The target is the DUF1905 domain-containing protein from unclassified Armatimonadota (the sequence may be one domain of it): MEIPFEAVAFEWRGPAPFLFARLPEEAAAQVRAVARELSYGWGCITCTVTVGDTTVKTSLMPKDGGYLVPLKVDLQRAENLTVDSVVVGTVRLGSG
The starting binder is an antibody Fv, with residues numbered sequentially along each chain as shown: VH: QVQLVQSGAEVKKPGSSVKVSCKASGGSFSKYPISWVRQAPGQGLEWMGGIIVDLNYINYAQKFQGRVTITADESTSTAYMELSSLRSEDTAVYYCARDYIGGGKIDGMDIWGQGTMVTVSS VL: DIQMTQSPSTLSASVGDRVTITCRASQSIYNHLAWYQQKPGKAPKLLIYKASTLQSGVPSRFSGSGSGTEFTLTISSLQPDDFATYYCQQNLPLPETFGGGTKVEIK

The two are predicted to dock like this:
């Protein structure tokens, strides 16, 4: 299942300087529709994220009724992502 | 390979606080959740809360909200659980555990600390 | 919060017996259930996760089944090493909750 999204990258408070993008509600709703079957741990969902020409494996993380997409350093570097970048991408659920 | 080693037993008075440590070795400490589970003598298991250090993502069981504080120090690979306003019913063995690992490879608490006995006596 | 009801509370059986322990969730938890074994003075040991996936290093006589609200742990042929207390646990949604435990005593 592939879900397109557009979101703004932000830095989340934590011990490591990671960037995240919050799935917009339309995308989050599609994830919730299948979340029961695909969730592990505290509700994370294994996925791949494609931005531009770069695809990485990661997991969606539930937060405040929605989902966060981690924007790992290798994805950041390959696609020149920084805080406040507009991220246009696709999430493919259940591919780990 | 991953090991969790906890601090030693504690005897506390009612109304005081206890802080139990859980030192991890042999793995990516910050990437997986560390959960805290307690067990009163002769009783079952009770989840208190947990943390994913990398994300400062902390969840508490409602029963302990306001009394429990879970923190971590990534530089020493150590998680902490502090329980305040202790009562006699808080007498228990307190465990830390790795709750799950990424990608759903293991979806349960597969590595446990040895447990820390906390006795609250007047 | 999801209440996990475990039965029986205590079970007496002989070596070689087939043993079944049941666990019921107060709401559907799909397959978000784990089983643990605990011996006196020791931390729990993970046996099964996702209702039916056997943890590495656990003997194949252990199996789990069920989904939704009803789950079972089966020991196909009880061994002396299997004297212990067994707990089920749901881990999604939060908070995680455990069943009350089943003490398996060898006759």
């Amino acid at each position: 299942m592939e879900i397109p999204f557009e979101a703004v990258a932000f830095e989340w408070r934590g011990p490591a300087p990671f960037l995240f993008a919050r799935l917009p509600e339309e995308a989050a709703a599609q994830v919730r529709a299948v979340a029961r079957e695909l969730s592990y741990g505290w509700g994370c969902i294994t996925c791949t994220v494609t931005v531009g020409d770069t695809t990485v494996k990661t997991s969606l993380m539930p937060k405040d009724g929605g989902y966060l997409v981690p924007l790992k350093v290798d994805l950041q570097r390959a696609e020149n992502l920084t805080v406040d970048s507009v991220v246009v991408g696709t999430v493919r659920l259940g591919s780990g | 390979q991953v090991q969790l080693v906890q601090s030693g037993a504690e005897v506390k008075k009612p109304g005081s606080s206890v802080k139990v440590s859980c030192k991890a070795s042999g793995g990516s400490f910050s990437k997986y959740p560390i959960s805290w589970v307690r067990q009163a003598p002769g009783q079952g298991l009770e989840w208190m809360g947990g943390i994913i250090v990398d994300l400062n993502y902390i969840n508490y069981a409602q029963k302990f909200q306001g009394r429990v504080t879970i923190t971590a120090d990534e530089s020493t690979s150590t998680a902490y659980m502090e329980l305040s306003s202790l009562r006699s019913e808080d007498t228990a063995v307190y465990y830390c555990a790795r709750d799950y690992i990424g990608g759903g490879k293991i979806d349960g608490m597969d590595i446990w600390g040895q447990g820390t006995m906390v006795t609250v006596s007047s | 919060d999801i209440q996990m009801t475990q039965s029986p509370s205590t079970l007496s059986a002989s070596v070689g017996d087939r043993v079944t322990i049941t666990c019921r969730a107060s709401q559907s938890i799909y397959n978000h259930l784990a089983w643990y074994q605990q011996k006196p003075g020791k931390a729990p040991k993970l046996l099964i996760y996702k209702a039916s996936t056997l943890q590495s290093g656990v003997p194949s006589r252990f199996s789990g089944s069920g989904s939704g609200t009803e789950f079972t742990l089966t020991i196909s042929s009880l061994q002396p090493d299997d004297f212990a207390t067994y707990y089920c646990q749901q881990n999604l949604p939060l908070p995680e909750t455990f069943g009350g435990g089943t003490k398996v005593e060898i006759k």
Every structure and every binding outcome described here was computed, not measured at the bench.

The first mutant carried one mutation, Tyr57 to Phe in CDR-H2 of VH. It was predicted to bind about as well as the reference, so the starting design stayed the reference. Tyr57 had packed on the target's Trp12 and Trp42, while its side chain hydrogen-bonded to the backbone of the target's Pro62. Phe57 cannot make that bond, but it kept both tryptophans and added packing on the target's Cys44, Met61 and Pro62. The extra nonpolar contact probably offset the lost hydrogen bond, even though VH Tyr100 lost its packing on the target's Tyr40, Gly41 and Trp42.

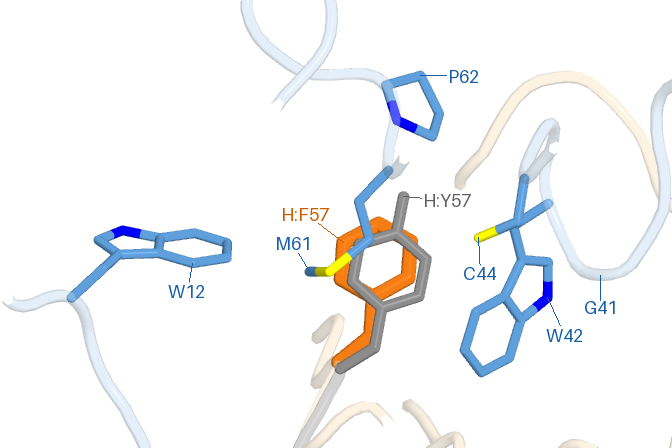
VH Tyr57 to Phe, with the old side chain in gray, the new one in orange and target residues including Trp12, Trp42 and Pro62 in blue. Throughout, dashed lines are the polar contacts of just the one model drawn; some don't hold up in repeat predictions, and the text doesn't count them.

Next came a double mutant in the same VH loop: Val53 to Leu and Asn56 to Gly. The predicted effect was positive, and both mutations were carried into the reference. Val53 had made no steady contact with the target, whereas Leu53 packed on the target's Pro15. Asn56 had only brushed the target's Arg13; Gly56 sat lightly against Trp12, Gly14, Pro15 and Phe18. A longer nonpolar side chain suits a proline surface, which may have helped, but the two mutations were not separated.

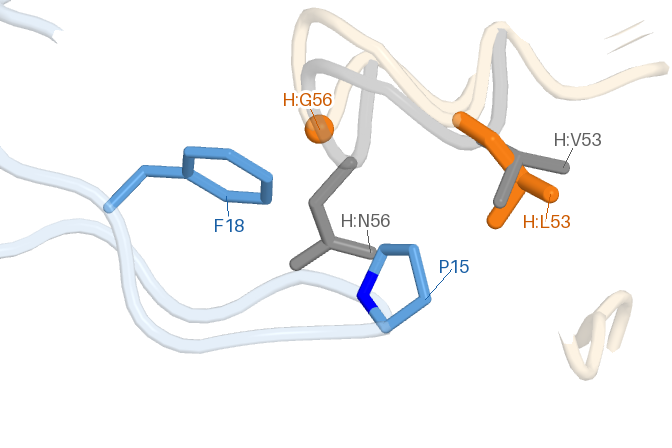
VH Val53 to Leu and Asn56 to Gly, near the target's Pro15 and Phe18.

The third mutant put Asn back at VH position 56 in place of Gly, and added VH Tyr57 to Phe and VL Tyr30 to Ile, the last in CDR-L1. By the model it was less likely to bind, and the reference was unchanged. Asn56 packed on the target's Phe18. Phe57 kept its packing on the target's Trp12, Trp42, Cys44 and Met61 but lost both the packing and the hydrogen bond at Pro62. VL Ile30 still packed on the target's Arg36, as Tyr30 had. The lost polar contact at Pro62 may have contributed, but with three mutations at once none can be blamed.

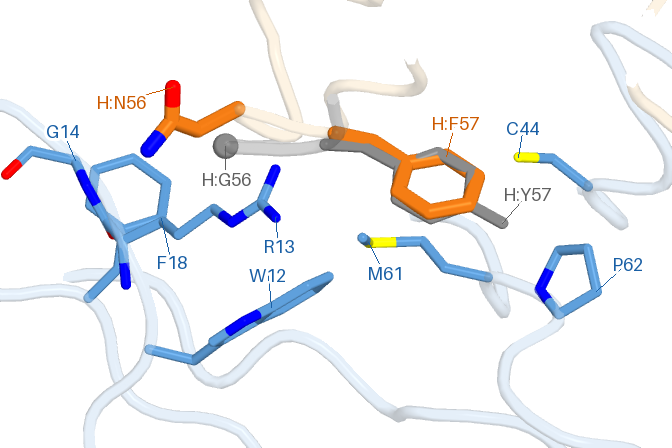
VH Gly56 to Asn and Tyr57 to Phe, near target residues including Trp12, Phe18 and Pro62.

VL Tyr30 to Ile then returned with two CDR-H3 mutations in VH, Asp99 to His and Lys105 to Arg. This mutant was a better predicted binder and became the reference. Asp99 had hydrogen-bonded to the target's Trp42, and His99 only grazed it. Arg105 came lightly against the target's Tyr40, which Lys105 had not steadily reached, and Ile30 kept its place on Arg36. Elsewhere in VH, Ile58 now packed on the target's Trp12, the Asn59 side chain hydrogen-bonded to the backbone of Pro62, and Ile106 paired backbone to backbone with Tyr40, while Trp47 lost its packing on Trp42. Those new contacts plausibly outweighed the losses, though which mutation brought them is unresolved.

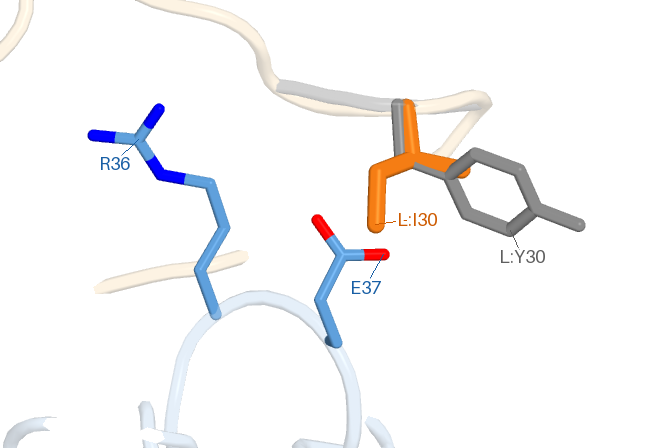
VL Tyr30 to Ile, beside the target's Arg36 and Glu37.

Two VL mutations followed: Ile30 to Gly in CDR-L1 and Leu94 to Phe in CDR-L3. Together they were predicted to impair binding severely, so neither was kept. Gly30 has no side chain to pack with and lost the contact with the target's Arg36. Phe94 stayed on the target's Trp42 and also reached Pro62, and several contacts appeared elsewhere. The contacts do not account for so large a drop.

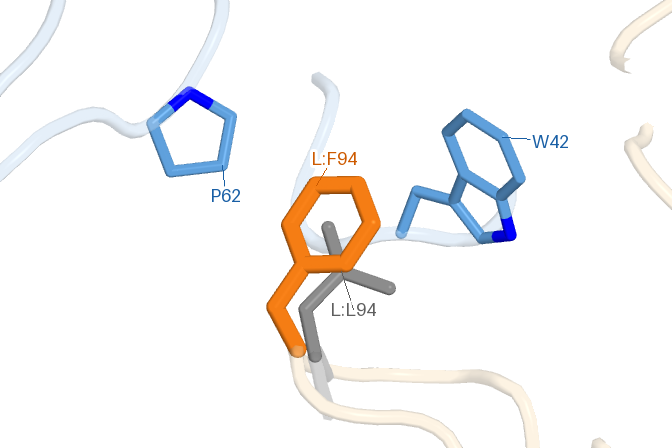
VL Leu94 to Phe, near the target's Trp42 and Pro62.

A single mutation came next, Pro93 to Leu in CDR-L3 of VL. It was predicted to improve binding and joined the reference. Pro93 had only skimmed the target's Trp42 and Gly43; Leu93 touched those two and also Ala35, Arg36 and Ser39, all lightly. Its neighbor VL Leu92 gained packing on Arg36 and a hydrogen bond from its own backbone to Ser39, while VL Ile30 let go of Arg36. The likeliest reason is the wider contact made by the larger, nonpolar leucine.

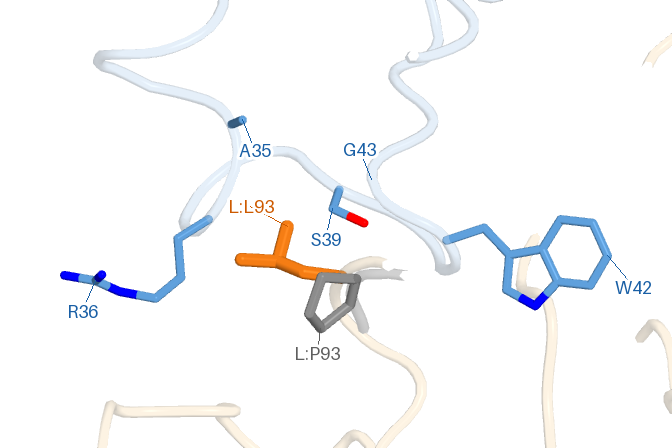
VL Pro93 to Leu, near target residues including Ala35, Arg36 and Trp42.

In CDR-H3 of VH, Arg105 to Tyr was paired with Ile106 to Ala. The mutant was a far poorer predicted binder, and the reference stood. Ile106 had packed on the target's Tyr40, Gly41 and Trp42 and paired with Tyr40 through the backbone; Ala106 kept only the packing on Trp42. Tyr105 lightly touched Tyr40 and Ser59. Alanine's small side chain probably left too little nonpolar contact, although Tyr105 may share the blame.

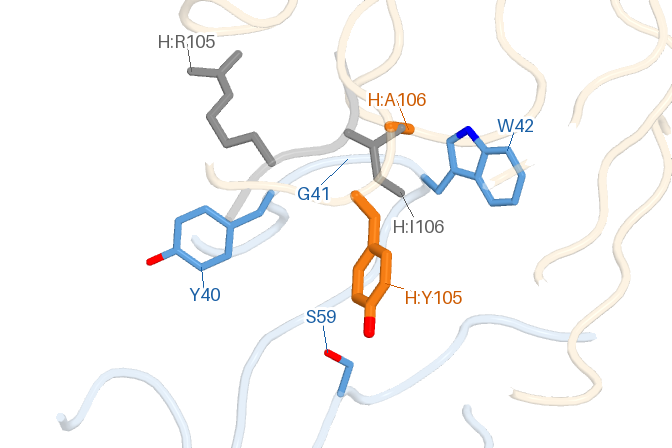
VH Arg105 to Tyr and Ile106 to Ala, near target residues including Tyr40, Gly41 and Trp42.

Position 106 changed again, this time Ile106 to Asn, along with Asn59 to Leu in CDR-H2 of VH. The predicted effect was strongly negative, and both mutations were dropped. Asn106 packed only on the target's Gly41 and lost the backbone pairing with Tyr40. Leu59 packed on Trp42 but could not replace the Asn59 side chain's hydrogen bond to the backbone of Pro62. The whole binder also shifted on the target, and VH Ile58 lost its contacts with Trp12 and Lys63. A polar side chain in place of Ile106 probably suited this aromatic patch poorly, but the effects of the two mutations cannot be separated.

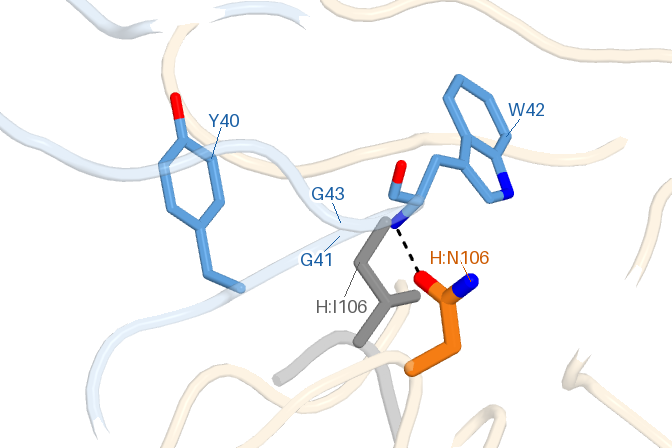
VH Ile106 to Asn, near target residues including Tyr40, Gly41 and Trp42.

VH Tyr57 to Asp was tried alone. This mutant was less likely to bind, by the model, and Tyr57 stayed in the reference. Tyr57 had packed on the target's Trp42, Met61 and Pro62 and hydrogen-bonded to the Pro62 backbone. Asp57 merely skimmed these residues and Cys44, and the neighboring Asn59 lost its own bond to Pro62. A small, charged side chain is a likely mismatch for such a nonpolar surface.

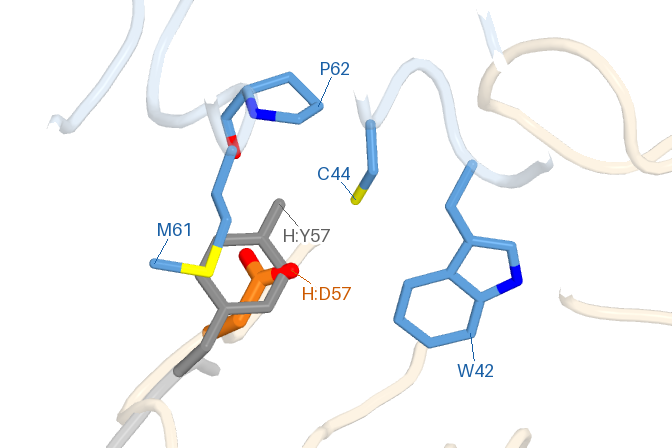
VH Tyr57 to Asp, near the target's Trp42, Cys44, Met61 and Pro62.

The next mutant combined three VH mutations: Ile52 to Trp and Tyr57 to Phe in CDR-H2, and Ile101 to Met in CDR-H3. Predicted binding was essentially level with the reference, which did not change. Ile52 had packed on the target's Trp42, while Trp52 packed on Tyr40, where Arg105 now packed as well. Phe57 gave up the hydrogen bond to Pro62 but added packing on Cys44. Position 101 made no steady contact before or after. Gains and losses may simply have balanced.

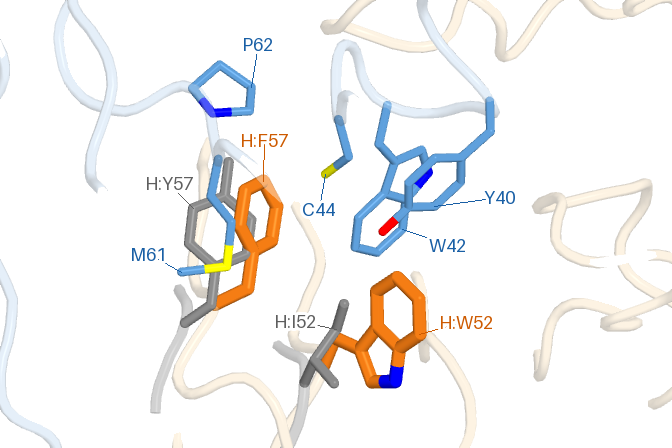
VH Ile52 to Trp and Tyr57 to Phe, near target residues including Tyr40, Trp42 and Pro62.

Three other VH positions then changed together: Ser35 to Phe in CDR-H1, and Asp54 to Gly and Ile58 to Glu in CDR-H2. Binding was predicted to be much poorer, and the reference was retained. Ser35 and Asp54 had only light contacts, with the target's Trp42 and Phe18 respectively. Ile58 had packed on Trp12, and its backbone had hydrogen-bonded to Lys63. The model could not place the mutant reliably, so its new contacts cannot be read. Putting a charge where Ile58 met an aromatic ring is a plausible cause, but not an isolated one.

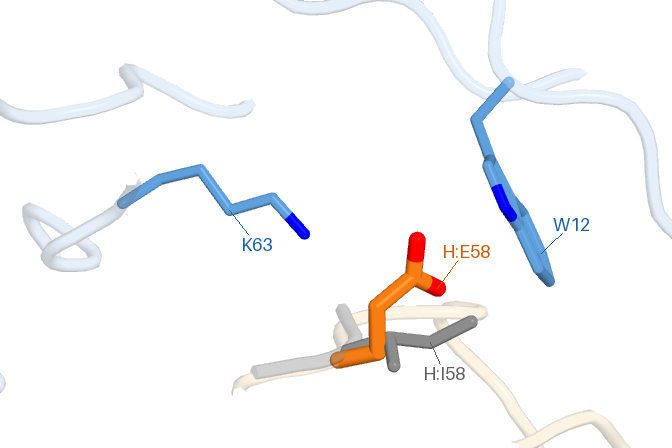
VH Ile58 to Glu, near the target's Trp12 and Lys63.

VH Ile52 to Trp and Tyr57 to Phe came back, now with Glu96 to Asp in CDR-L3 of VL. This mutant was a better predicted binder and became the reference. Trp52 again packed on the target's Tyr40, and Phe57 on Trp42, Cys44, Met61 and Pro62. Asp96 kept the hydrogen bond to Trp42 but not the packing that Glu96 had made there. VH Trp47 regained Trp42, VH Arg105 packed on Tyr40, and VL Leu93 packed on Ala35. The same VH pair with Met101 had brought no gain, so Asp96 may have mattered, though position 101 also differed between the two mutants.

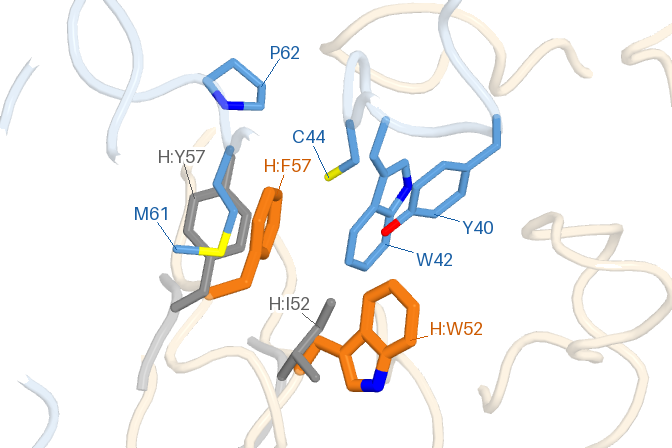
VH Ile52 to Trp and Tyr57 to Phe, near target residues including Tyr40, Trp42 and Met61.

VH Asp107 to Asn, in CDR-H3, was a single mutation. It left predicted binding about the same, and Asp107 was kept. Neither residue made steady contact with the target, so removing the charge probably had little to act on.

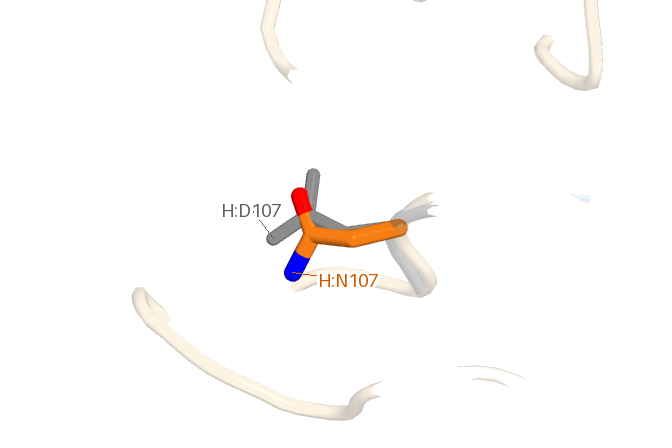
VH Asp107 to Asn, with no target residue close enough to be drawn.

Next, VH Gly50 to Asn and Ile58 to Gln, both in CDR-H2, were joined by VL His32 to Lys in CDR-L1. The mutant was predicted to bind far less well, and the reference held. Gly50 had lain lightly against the target's Trp42, Ile58 had packed on Trp12, and VL His32 had packed on Tyr40. Again no reliable placement emerged, so the replacements' contacts are unknown. Swapping Ile58 for a polar side chain may have hurt, but any of the three could have contributed.

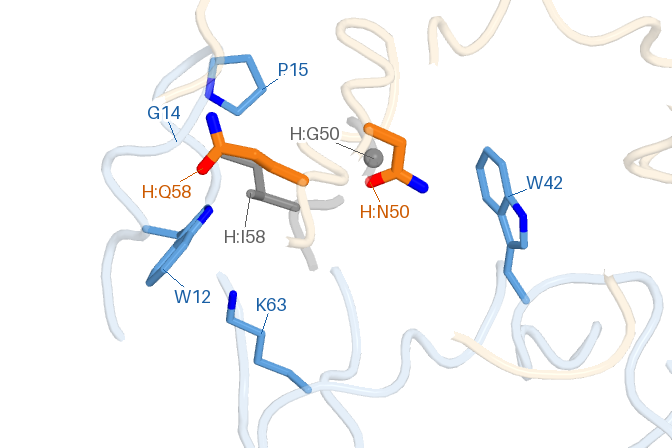
VH Gly50 to Asn and Ile58 to Gln, near target residues including Trp12, Trp42 and Lys63.

Another triple mutant had VH Tyr32 to Asp in CDR-H1, VH Ile101 to Met in CDR-H3 and VL Asn31 to Asp in CDR-L1. The model saw no meaningful change in binding, and the reference stayed put. None of the three positions steadily touched the target before or after, which probably explains the flat result.

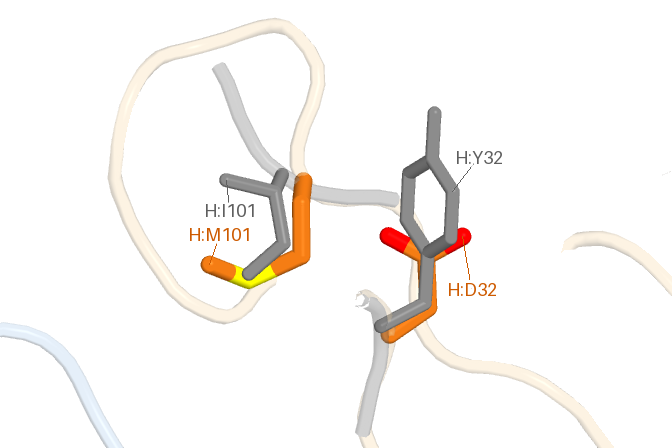
VH Tyr32 to Asp and Ile101 to Met, with no target residue close enough to be drawn.

VH Gly50 to Arg was then combined with VH Ile58 to Thr. Predicted binding fell sharply, and neither mutation was adopted. The model once more gave no dependable placement. Arg is large and charged where Gly50 had rested against the target's Trp42, and Thr is smaller and more polar than the Ile58 that had packed on Trp12. Either change could plausibly have done the damage.

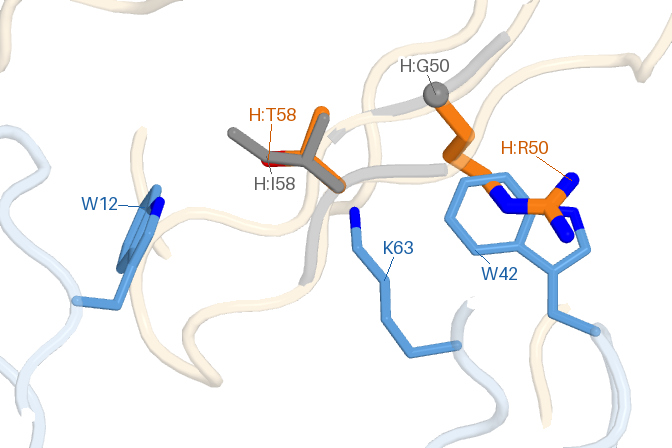
VH Gly50 to Arg and Ile58 to Thr, near the target's Trp12, Trp42 and Lys63.

The best design was therefore the mutant that brought in VH Trp52, VH Phe57 and VL Asp96, and it was a far better predicted binder than the starting Fv: VH: QVQLVQSGAEVKKPGSSVKVSCKASGGSFSKYPISWVRQAPGQGLEWMGGIWLDLGFINYAQKFQGRVTITADESTSTAYMELSSLRSEDTAVYYCARHYIGGGRIDGMDIWGQGTMVTVSS VL: DIQMTQSPSTLSASVGDRVTITCRASQSIINHLAWYQQKPGKAPKLLIYKASTLQSGVPSRFSGSGSGTEFTLTISSLQPDDFATYYCQQNLLLPDTFGGGTKVEIK

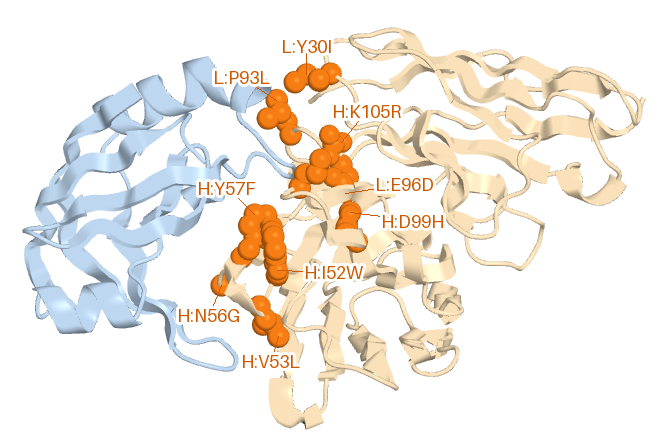
The whole final complex, with the target in pale blue, the binder in pale orange and the side chains that differ from the start as orange spheres.

The predictions favor a binder that surrounds the target's Trp42 with nonpolar and aromatic side chains and also reaches Tyr40, Trp12, Met61 and Pro62. At VH 57, Tyr and Phe both served, while Asp alone weakened predicted binding. VH 58 and 106 favor Ile: every replacement tried there came with a large predicted loss, though always alongside other mutations. VH Gly50 is best left small for the same reason, and with the same doubt. VH Asn59 is worth keeping for its side chain's hydrogen bond to the Pro62 backbone. In VL, Leu93 has the clearest support, having helped on its own, and an acid at 96 can hydrogen-bond to Trp42. Leu53 with Gly56, and Trp52 with Phe57 and VL Asp96, are supported only as combinations. What to avoid is charge or polarity where nonpolar side chains meet the target's aromatic residues. Little should be expected from positions that do not touch the target, such as VH 107.